# Swaps in an antibody Fv against the spinach ATP synthase epsilon chain

The starting design was an antibody Fv, modelled against the β-strands and a connecting loop of the epsilon chain of spinach chloroplast ATP synthase.

Starting design: VH: QVQLVQSGAEVKKPGSSVKVSCKASGGTYSDLDIHWVRQAPGQGLEYLGYILSFFNVINYNEKFKGRVTITADKSTSTAYMELSSLRSEDTAVYYCARPYNNVNFGDIQYWGQGTMVTVSS VL: DVVMTQSPLSLPVTLGQPASISCRSSQSLLLSVGVNLLYWFQQRPGQSPRRLIYKASNRDSGVPDRFSGSGSGTDFTLKISRVEAEDVGVYYCMQGLEVPYTFGQGTKLEIK

Target: MTLNLCVLTPNRSIWNSEVKEIILSTNSGQIGVLPNHAPTATAVDIGILRIRLNDQWLTLALMGGFARIGNNEITILVNDAERGSDIDPQEAQQTLEIAEANLRKAEGKRQKIEANLALRRARTRVEASNTISS

Co-folded model of the target and the binder:
């Protein structure tokens, strides 16, 4: 039994295949989706999507969006996404260090909000780049 | 089974606008994920844009941006395509189409019957 | 935009003989895990298009097994093993990778 997973931005497809399982990061925590999962709609937080193909796990870094789940179909519309294997770990770590520094320097509410978002994105990219089979 | 029923044929003058409707019925779907495609007489298929009603996302072929407006009314299960500033080259059959099982990757499976729009002086 | 090029554009075929239609894309349509976002449609005279093949090689429900799709990346083929009278029409390939979704020019299949 399988699920049909589609991950897309408004302009293009990022992922489209049958999968055995996913683990999706939502605003309220991680959810696991197996075949015959009840219909669900949820905001997707900046975080990791884990995809199980046969006995292998793959990882996508998602930059926020929405998911629609039902009838063994999963549609995830995101602002941006990257495959973990496409992320340069050294570049991701450098971006994280820059984001951490920018948060320490942020002054005022707007700059702190923007710096926290950048930090969450950078952490997610580092995590995705370091996760090959989990 | 899913059915897509479109509004009837229209004859329009250059410079005017046309609004084509596409009512979805049948099946188990509650959301409107509708793509629009046209076909000039004796010619091939040309993509106009889509609406993903669940996500409140609309996208257009850049060729038509500024002239095409796509909307939907979930309460009537109807999508609309409006084309403004009509020209003679806009004469075509306009189709709405829908993906299979709410998958949205150009996975168009169900087509309306088409709406002929004729633009002539 | 991804450009889709079909050949031939006109395809006269004797009943019972095979037919083959080529489609080439300007960019690879292959996503990871071997999935190609390439679709084939049939438009019979006077009718709306009908999908035959999705993701390069999968037949839709109700499509006869004489239709088959193959190919990957940028080169794809639709084959009809034995043409029947009901196969008359125009065949289009379409890419589903990025907006605007684009079609080939069409291949008009005719008997004789």
């Amino acid at each position: 039994m399988t699920l049909n997973l589609c991950v897309l931005t408004p302009n293009r497809s990022i992922w489209n295949s049958e999968v055995k399982e996913i683990i999706l990061s939502t605003n309220s925590g991680q959810i696991g989706v197996l075949p015959n999962h009840a219909p669900t709609a949820t905001a997707v937080d900046i975080g990791i999507l884990r995809i199980r193909l046969n006995d292998q796990w793959l990882t996508l870094a998602l930059m926020g969006g929405f998911a629609r789940i039902g009838n063994n179909e999963i549609t995830i519309l995101v602002n941006d996404a990257e495959r973990g294997s496409d992320i340069d770990p050294q570049e991701a770590q450098q971006t994280l260090e820059i984001a951490e520094a920018n948060l320490r320097k942020a002054e005022g509410k707007r700059q702190k909000i923007e710096a926290n978002l950048a930090l969450r994105r950078a952490r997610t990219r580092v995590e995705a780049s370091n996760t090959i089979s989990s | 089974q899913v059915q897509l029923v479109q509004s009837g044929a229209e004859v329009k003058k250059p410079g005017s606008s046309v609004k084509v409707s596409c009512k979805a019925s049948g099946g188990t779907y509650s959301d409107l994920d509708i793509h629009w495609v046209r076909q000039a007489p004796g010619q091939g298929l040309e993509y106009l844009g889509y609406i993903l009603s669940f996500f409140n996302v609309i996208n257009y072929n850049e060729k038509f941006k500024g002239r095409v407006t796509i909307t939907a009314d979930k309460s009537t299960s109807t999508a609309y395509m409006e084309l403004s500033s009509l020209r003679s080259e806009d004469t075509a059959v306009y189709y709405c189409a829908r993906p299979y099982n709410n998958v949205n990757f150009g996975d168009i499976q169900y087509w309306g019957q088409g709406t002929m729009v004729t633009v002539s002086s | 935009d991804v450009v889709m090029t079909q050949s031939p554009l006109s395809l006269p075929v004797t009943l019972g003989q095979p037919a083959s239609i080529s489609c080439r894309s300007s960019q690879s349509l292959l996503l990871s895990v071997g999935v190609n976002l390439l679709y084939w449609f049939q438009q019979r005279p006077g009718q709306s298009p009908r999908r035959l093949i999705y993701k390069a090689s999968n037949r839709d429900s109700g499509v006869p097994d004489r239709f088959s799709g193959s190919g990957s990346g940028t080169d794809f083929t639709l084959k009809i093993s034995r043409v029947e009278a009901e196969d008359v029409g125009v065949y289009y390939c379409m890419q589903g990778l990025e907006v605007p979704y684009t079609f080939g020019q069409g291949t008009k299949l005719e008997i004789k």

All structures and outcomes here were computed, and none was verified by measurement. H: and L: mark the binder's heavy and light chains, unprefixed residues are the target's, and numbering runs sequentially along each chain.

H:Phe54, H:Phe55 and H:Val57 covered a patch around Phe66, Arg68 and Leu77, while CDR-H3 lay across Cys6, Leu8 and Glu73. CDR-L1 followed the strand from Ile14 to Ser17, and CDR-L3 paired backbone to backbone with Asn11 and Ser13. This design was the first running best, and only swaps that improved on the running best were carried forward.

## Trial 1: H:F54W + H:V103W + L:G96Y

H:Phe54 rested on Ala41 and Arg68, H:Val103 touched Cys6 and Glu73, and L:Gly96 grazed Ser13. Carrying these swaps, the design probably bound no differently from the running best. H:Trp54 kept the same partners, H:Trp103 moved to Pro39 and Arg68 through Gly70, and the L:Tyr96 backbone hydrogen-bonded to Ser13. Losses elsewhere, including H:Phe55 on Thr75, may have offset the gains.

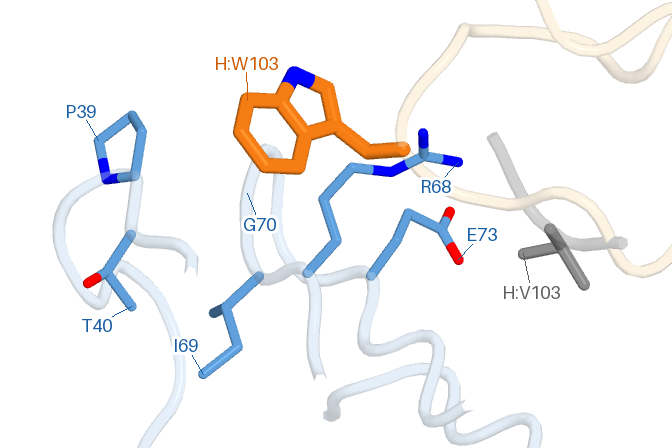
H:V103W with Pro39, Arg68 and Gly70, showing the old side chain in gray, the new in orange and the target in blue. Here and below, any dashes link polar atoms that lie close in one sampled model; the discussion ignores those that don't recur across predictions.

## Trial 2: H:N101S + H:N102G + H:F105P

H:Asn101 touched Glu73, the H:Asn102 backbone hydrogen-bonded to Arg68, and H:Phe105 lay on Leu8. The change seemed to do nothing to predicted binding. H:Gly102 lost the bond and H:Pro105 left the target, but H:Val103 took over Leu8 and H:Tyr29 bonded to Arg68, perhaps compensating.

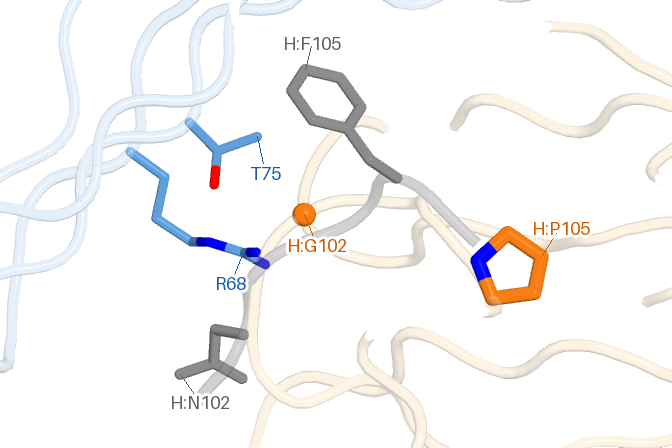
H:F105P + H:N102G with Arg68 and Thr75.

## Trial 3: H:F55Y + H:V57I + H:F105V

H:Phe55 sat among Phe66, Arg68, Thr75 and Leu77, H:Val57 touched Pro10 and Leu77, and H:Phe105 covered Leu8. The computed binding verdict was strongly unfavorable. No reliable pose emerged. A hydroxyl may be costly to bury at H:55, although that swap was not isolated.

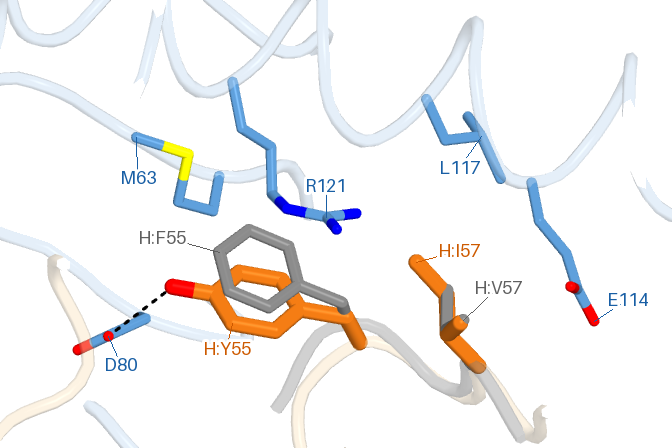
H:F55Y + H:V57I with Met63, Leu117 and Arg121.

## Trial 4: H:L32I + H:N104F + H:F105A

H:Leu32 had no lasting contact, H:Asn104 brushed Leu8, and H:Phe105 pressed against it. The combination was likely a setback in the model. H:Phe104 reached Asn4, Cys6 and Asn16, while H:Ala105 hardly met Leu8. The new packing brought no net benefit, and the contacts left the decline unexplained.

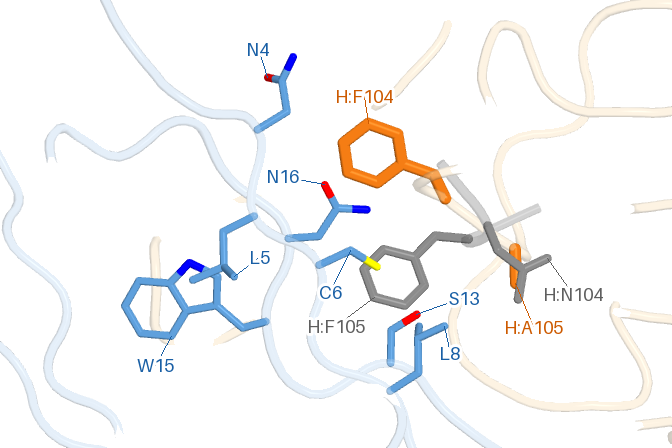
H:N104F + H:F105A with Asn4, Cys6, Leu8 and Asn16.

## Trial 5: H:V57L + H:N102E + H:F105P

H:Val57 touched Pro10 and Leu77, the H:Asn102 backbone held Arg68, and H:Phe105 met Leu8. With these swaps, the design was predicted to bind far more weakly. H:Leu57 and H:Pro105 kept those partners, but the H:Glu102 backbone bonded to Glu73 and Thr75, and H:Asn59 lost its bond to Asn11. Placing a carboxylate near Glu73 may have caused repulsion.

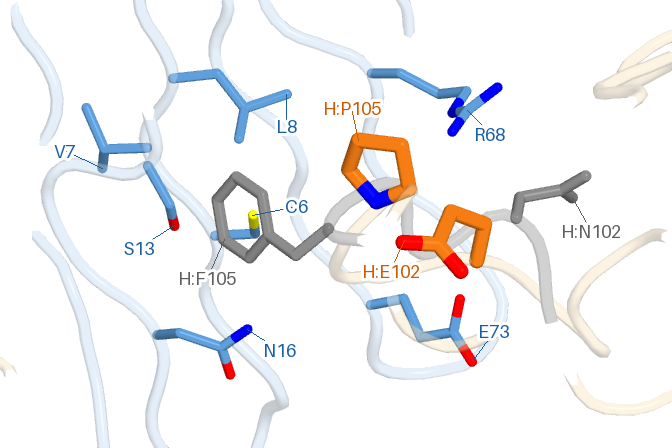
H:N102E + H:F105P with Leu8, Arg68 and Glu73.

## Trial 6: H:Y50S + H:F54D + H:F105V

H:Tyr50 hydrogen-bonded to the Pro10 backbone, H:Phe54 touched Ala41 and Arg68, and H:Phe105 touched Leu8. The change seemed to hurt modelled binding badly. The Fv could not be placed with confidence, plausibly because so much aromatic surface went at once.

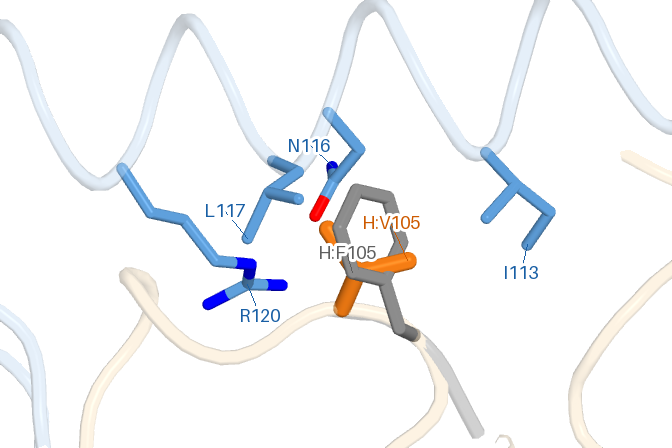
H:F105V with Ile113, Leu117 and Arg120.

## Trial 7: H:D31Q + H:N101Y

H:Asp31 skimmed Arg68, and H:Asn101 lay against Glu73. For this pair, the predicted verdict was strongly unfavorable. The pose was too uncertain to read. Removing a negative charge near Arg68 or crowding Glu73 with a rigid ring could have been responsible.

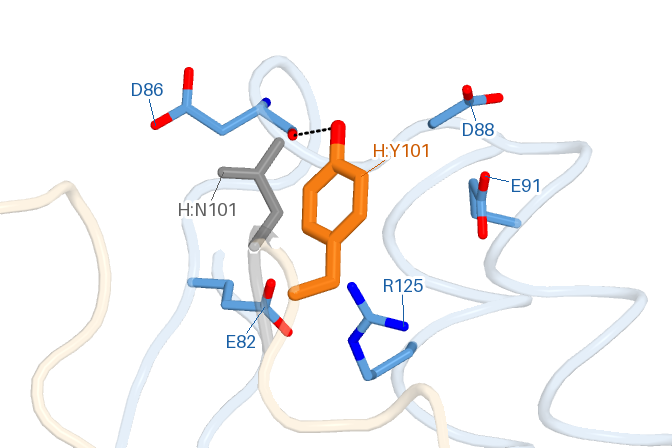
H:N101Y with Glu82, Asp86 and Arg125.

## Trial 8: H:V57W + H:N101K + L:L31W

H:Val57 met Pro10 and Leu77, H:Asn101 met Glu73, and L:Leu31 fitted along Ile14, Trp15 and Asn16. The set was predicted to be a large setback. No dependable pose resulted, possibly because tryptophan overfilled one or both packed sites.

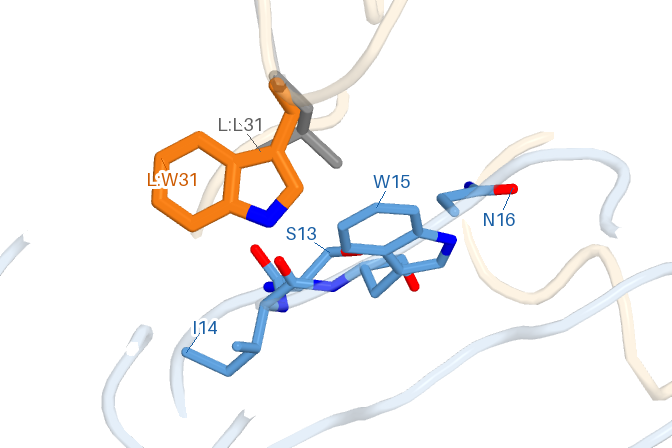
L:L31W with Ile14, Trp15 and Asn16.

## Trial 9: H:F105R + L:S32E + L:V35T

H:Phe105 lay on Leu8, L:Ser32 hydrogen-bonded to Arg83, and L:Val35 touched Ser17. Carrying these swaps, the design was expected to bind more strongly, and it became the running best.

H:Arg105 packed against Leu8 and Pro10 and hydrogen-bonded to the backbone of Thr9, Pro10 and Arg12. Arginine can suit such a site, with a hydrocarbon stem for packing and a tip that donates to carbonyls. L:Glu32 touched Trp15 and formed a salt bridge with Arg83, while L:Thr35 bonded to the Asn16 backbone. The added polar pairing probably helped, but no single swap could be credited.

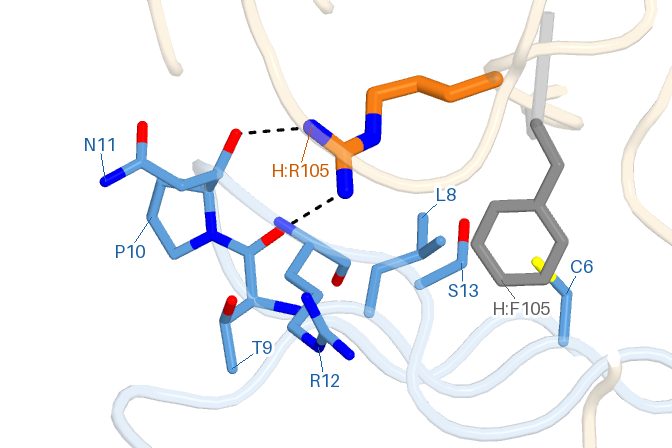
H:F105R with Leu8, Thr9, Pro10 and Arg12.

## Trial 10: H:Y29F + H:N102T

H:Tyr29 had no stable partner, and H:Asn102 now only grazed Arg68 and Glu73. The change seemed to leave predicted binding where it was. H:Phe29 stayed out of contact and H:Thr102 hydrogen-bonded to Arg68, but H:Arg105 lost its bond to Arg12, perhaps an even trade.

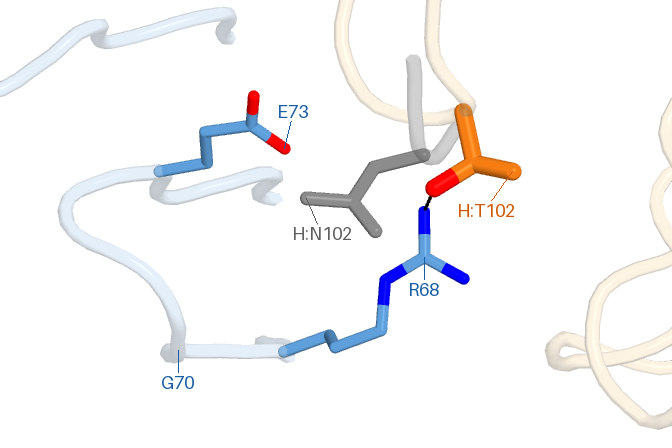
H:N102T with Arg68, Gly70 and Glu73.

## Trial 11: H:N101R + H:V103G + L:V33P

H:Asn101 hydrogen-bonded to Glu73, H:Val103 brushed Leu8, Arg68 and Thr75, and L:Val33 touched Trp15, Ser17 and Leu53. The computed verdict was neutral. H:Arg101 met Glu73 without a salt bridge, and H:Gly103 and L:Pro33 made no lasting contact. New light-chain bonds to Arg83 and Asn16 may have balanced the losses.

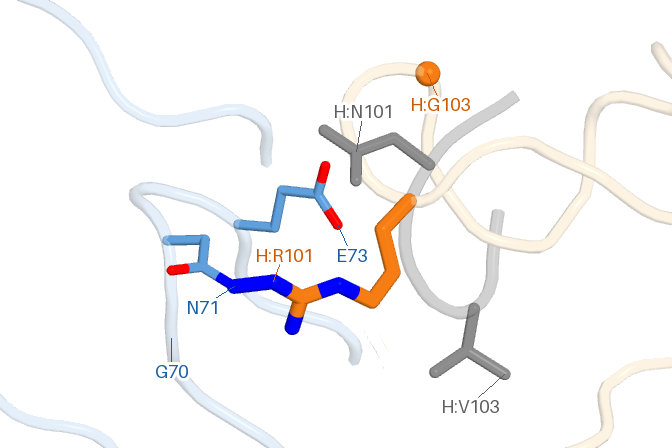
H:V103G + H:N101R with Gly70, Asn71 and Glu73.

## Trial 12: L:V33M + L:T35V

L:Val33 rested on Trp15, Ser17 and Leu53, and L:Thr35 bonded to the Asn16 backbone. The pair was likely a wash in the model. L:Met33 kept Ser17 and Leu53, and L:Val35 returned to Ser17, suggesting that the threonine's hydrogen bond was dispensable.

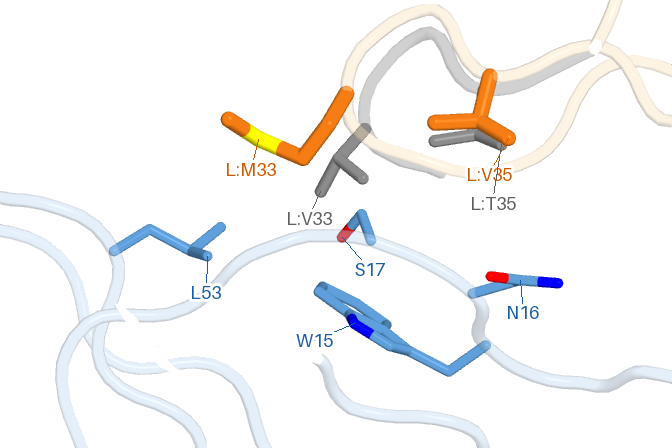
L:V33M + L:T35V with Asn16, Ser17 and Leu53.

## Trial 13: H:V57L + L:V33P

H:Val57 now touched only Leu77, while L:Val33 met Trp15, Ser17 and Leu53. With both swaps, the design was predicted to bind slightly more strongly and became the running best. H:Leu57 spanned Pro10 and Leu77, and L:Pro33 retained Trp15 and Leu53. Leucine's longer reach may have helped, in which case its companions more likely caused the decline in trial 5.

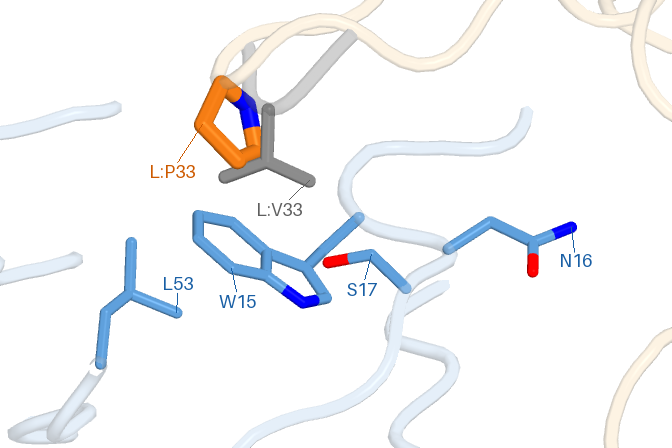
L:V33P with Trp15, Ser17 and Leu53.

## Trial 14: H:N101S + H:R105Y

H:Asn101 bonded to Glu73, and H:Arg105 covered Leu8 while bonding to the Thr9 and Pro10 backbone. The change seemed to do nothing in the prediction. H:Ser101 still bonded to Glu73, and H:Tyr105 kept only Leu8. Either the arginine's bonds mattered little, or new ones from H:Tyr29 to Gly70 and Asn71 made up for them.

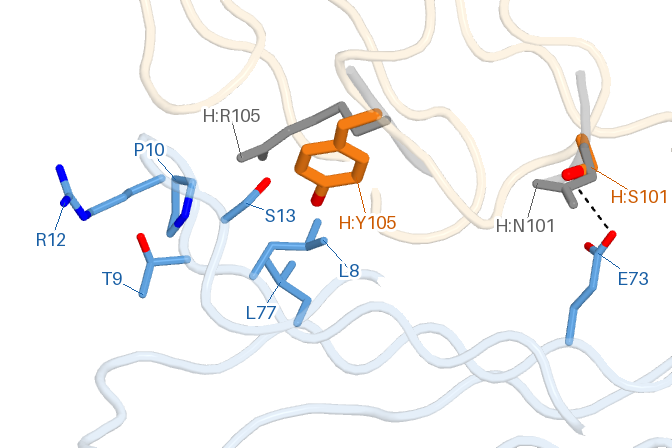
H:R105Y + H:N101S with Leu8, Pro10 and Glu73.

## Trial 15: H:P99G + H:N101R + H:V103G

H:Pro99 had no firm contact, H:Asn101 bonded to Glu73, and H:Val103 lay on Asn4, Cys6 and Glu73. The modelled verdict was neutral. H:Arg101 touched Glu73 and hydrogen-bonded to Asn4, possibly just repaying the packing that H:Gly103 gave up.

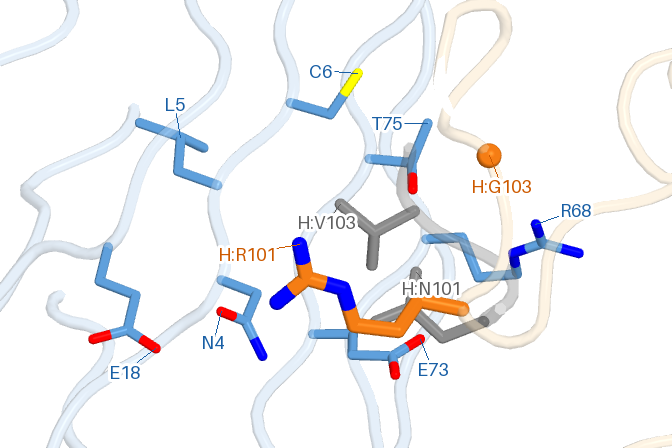
H:V103G + H:N101R with Asn4, Cys6 and Glu73.

## Trial 16: H:N101R + H:V103G + L:Y101L

H:Asn101 again held Glu73, H:Val103 touched Asn4, Cys6 and Glu73, and L:Tyr101 had no lasting target contact. The set was predicted to be an improvement and became the running best.

H:Arg101 now formed a salt bridge with Glu73, H:Gly103 made only glancing contact, and H:Asn104 settled on Cys6. L:Leu101 stayed off the target. Because the same heavy-chain pair had appeared in neutral trials 11 and 15, L:Y101L may have helped indirectly by letting CDR-H3 reposition, though it was never tried alone.

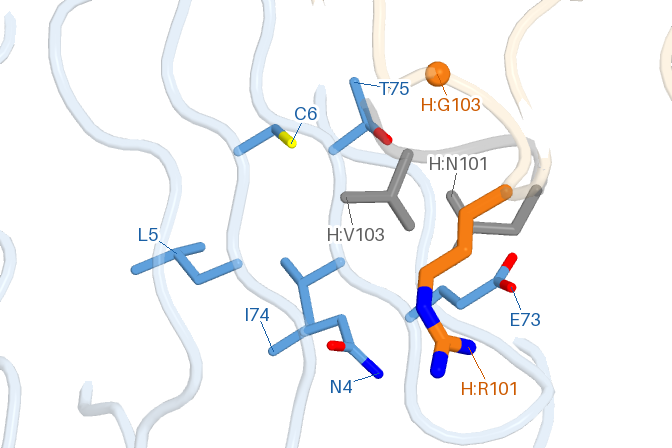
H:V103G + H:N101R with Asn4, Cys6, Glu73 and Thr75.

## Trial 17: H:R101S + L:E32P + L:P33V

H:Arg101 and L:Glu32 formed salt bridges with Glu73 and Arg83 respectively, and L:Pro33 touched Trp15 and Leu53. The combination was likely a wash for predicted binding. H:Ser101 hydrogen-bonded to Glu73, L:Pro32 lay on Trp15 and Arg83, and L:Val33 regained Ser17. These contacts apparently could stand in for the salt bridges.

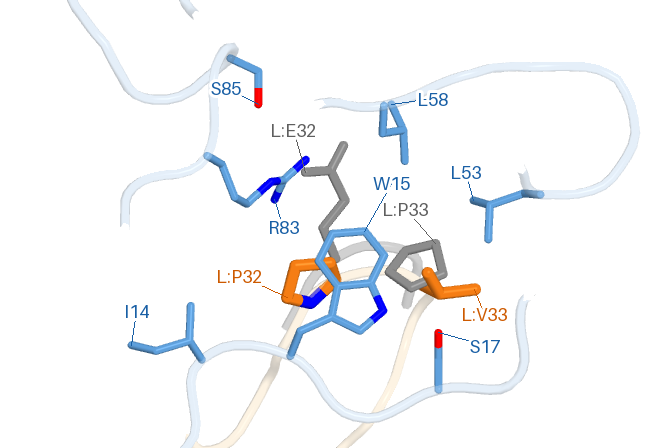
L:E32P + L:P33V with Trp15, Leu53 and Arg83.

## The resulting design

The overall best came from trial 16 and was predicted to bind far better than the start. It carried H:V57L + H:N101R + H:V103G + H:F105R + L:S32E + L:V33P + L:V35T + L:Y101L, and its interface was modelled with confidence.

Final design: VH: QVQLVQSGAEVKKPGSSVKVSCKASGGTYSDLDIHWVRQAPGQGLEYLGYILSFFNLINYNEKFKGRVTITADKSTSTAYMELSSLRSEDTAVYYCARPYRNGNRGDIQYWGQGTMVTVSS VL: DVVMTQSPLSLPVTLGQPASISCRSSQSLLLEPGTNLLYWFQQRPGQSPRRLIYKASNRDSGVPDRFSGSGSGTDFTLKISRVEAEDVGVYYCMQGLEVPLTFGQGTKLEIK

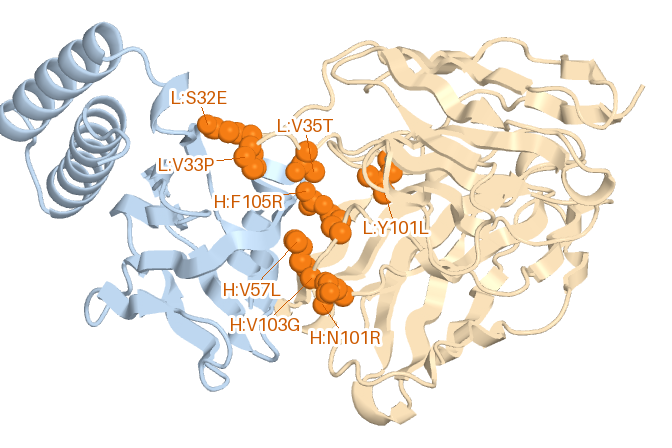
The whole final complex, with the target in pale blue, the binder in pale orange and the changed side chains as orange spheres.

## What the target wanted

The predictions favored a hydrophobic CDR-H2, with phenylalanines at H:54 and H:55 around Phe66 and a medium aliphatic residue at H:57 between Pro10 and Leu77. H:Tyr50, H:Asn59 and the CDR-L3 backbone hydrogen-bonded along Pro10 to Ser13, L:Glu98 paired with Arg12, and L:Leu31 lay along Ile14 and Trp15.

Around that core, they favored a side chain at H:105 that covers Leu8 (arginine or tyrosine), a hydrogen-bond donor at H:101 facing Glu73 (arginine or serine), glutamate or proline at L:32 against Arg83, and a nonpolar residue at L:33 near Leu53.

They disfavored sets that stripped the aromatics from H:50 and H:54, put tyrosine at H:55 or H:101, placed tryptophan at H:57 and L:31, moved the phenylalanine from H:105 to H:104, or brought an acid to H:102. Each warning came from combined swaps, so it applies most firmly to the combination.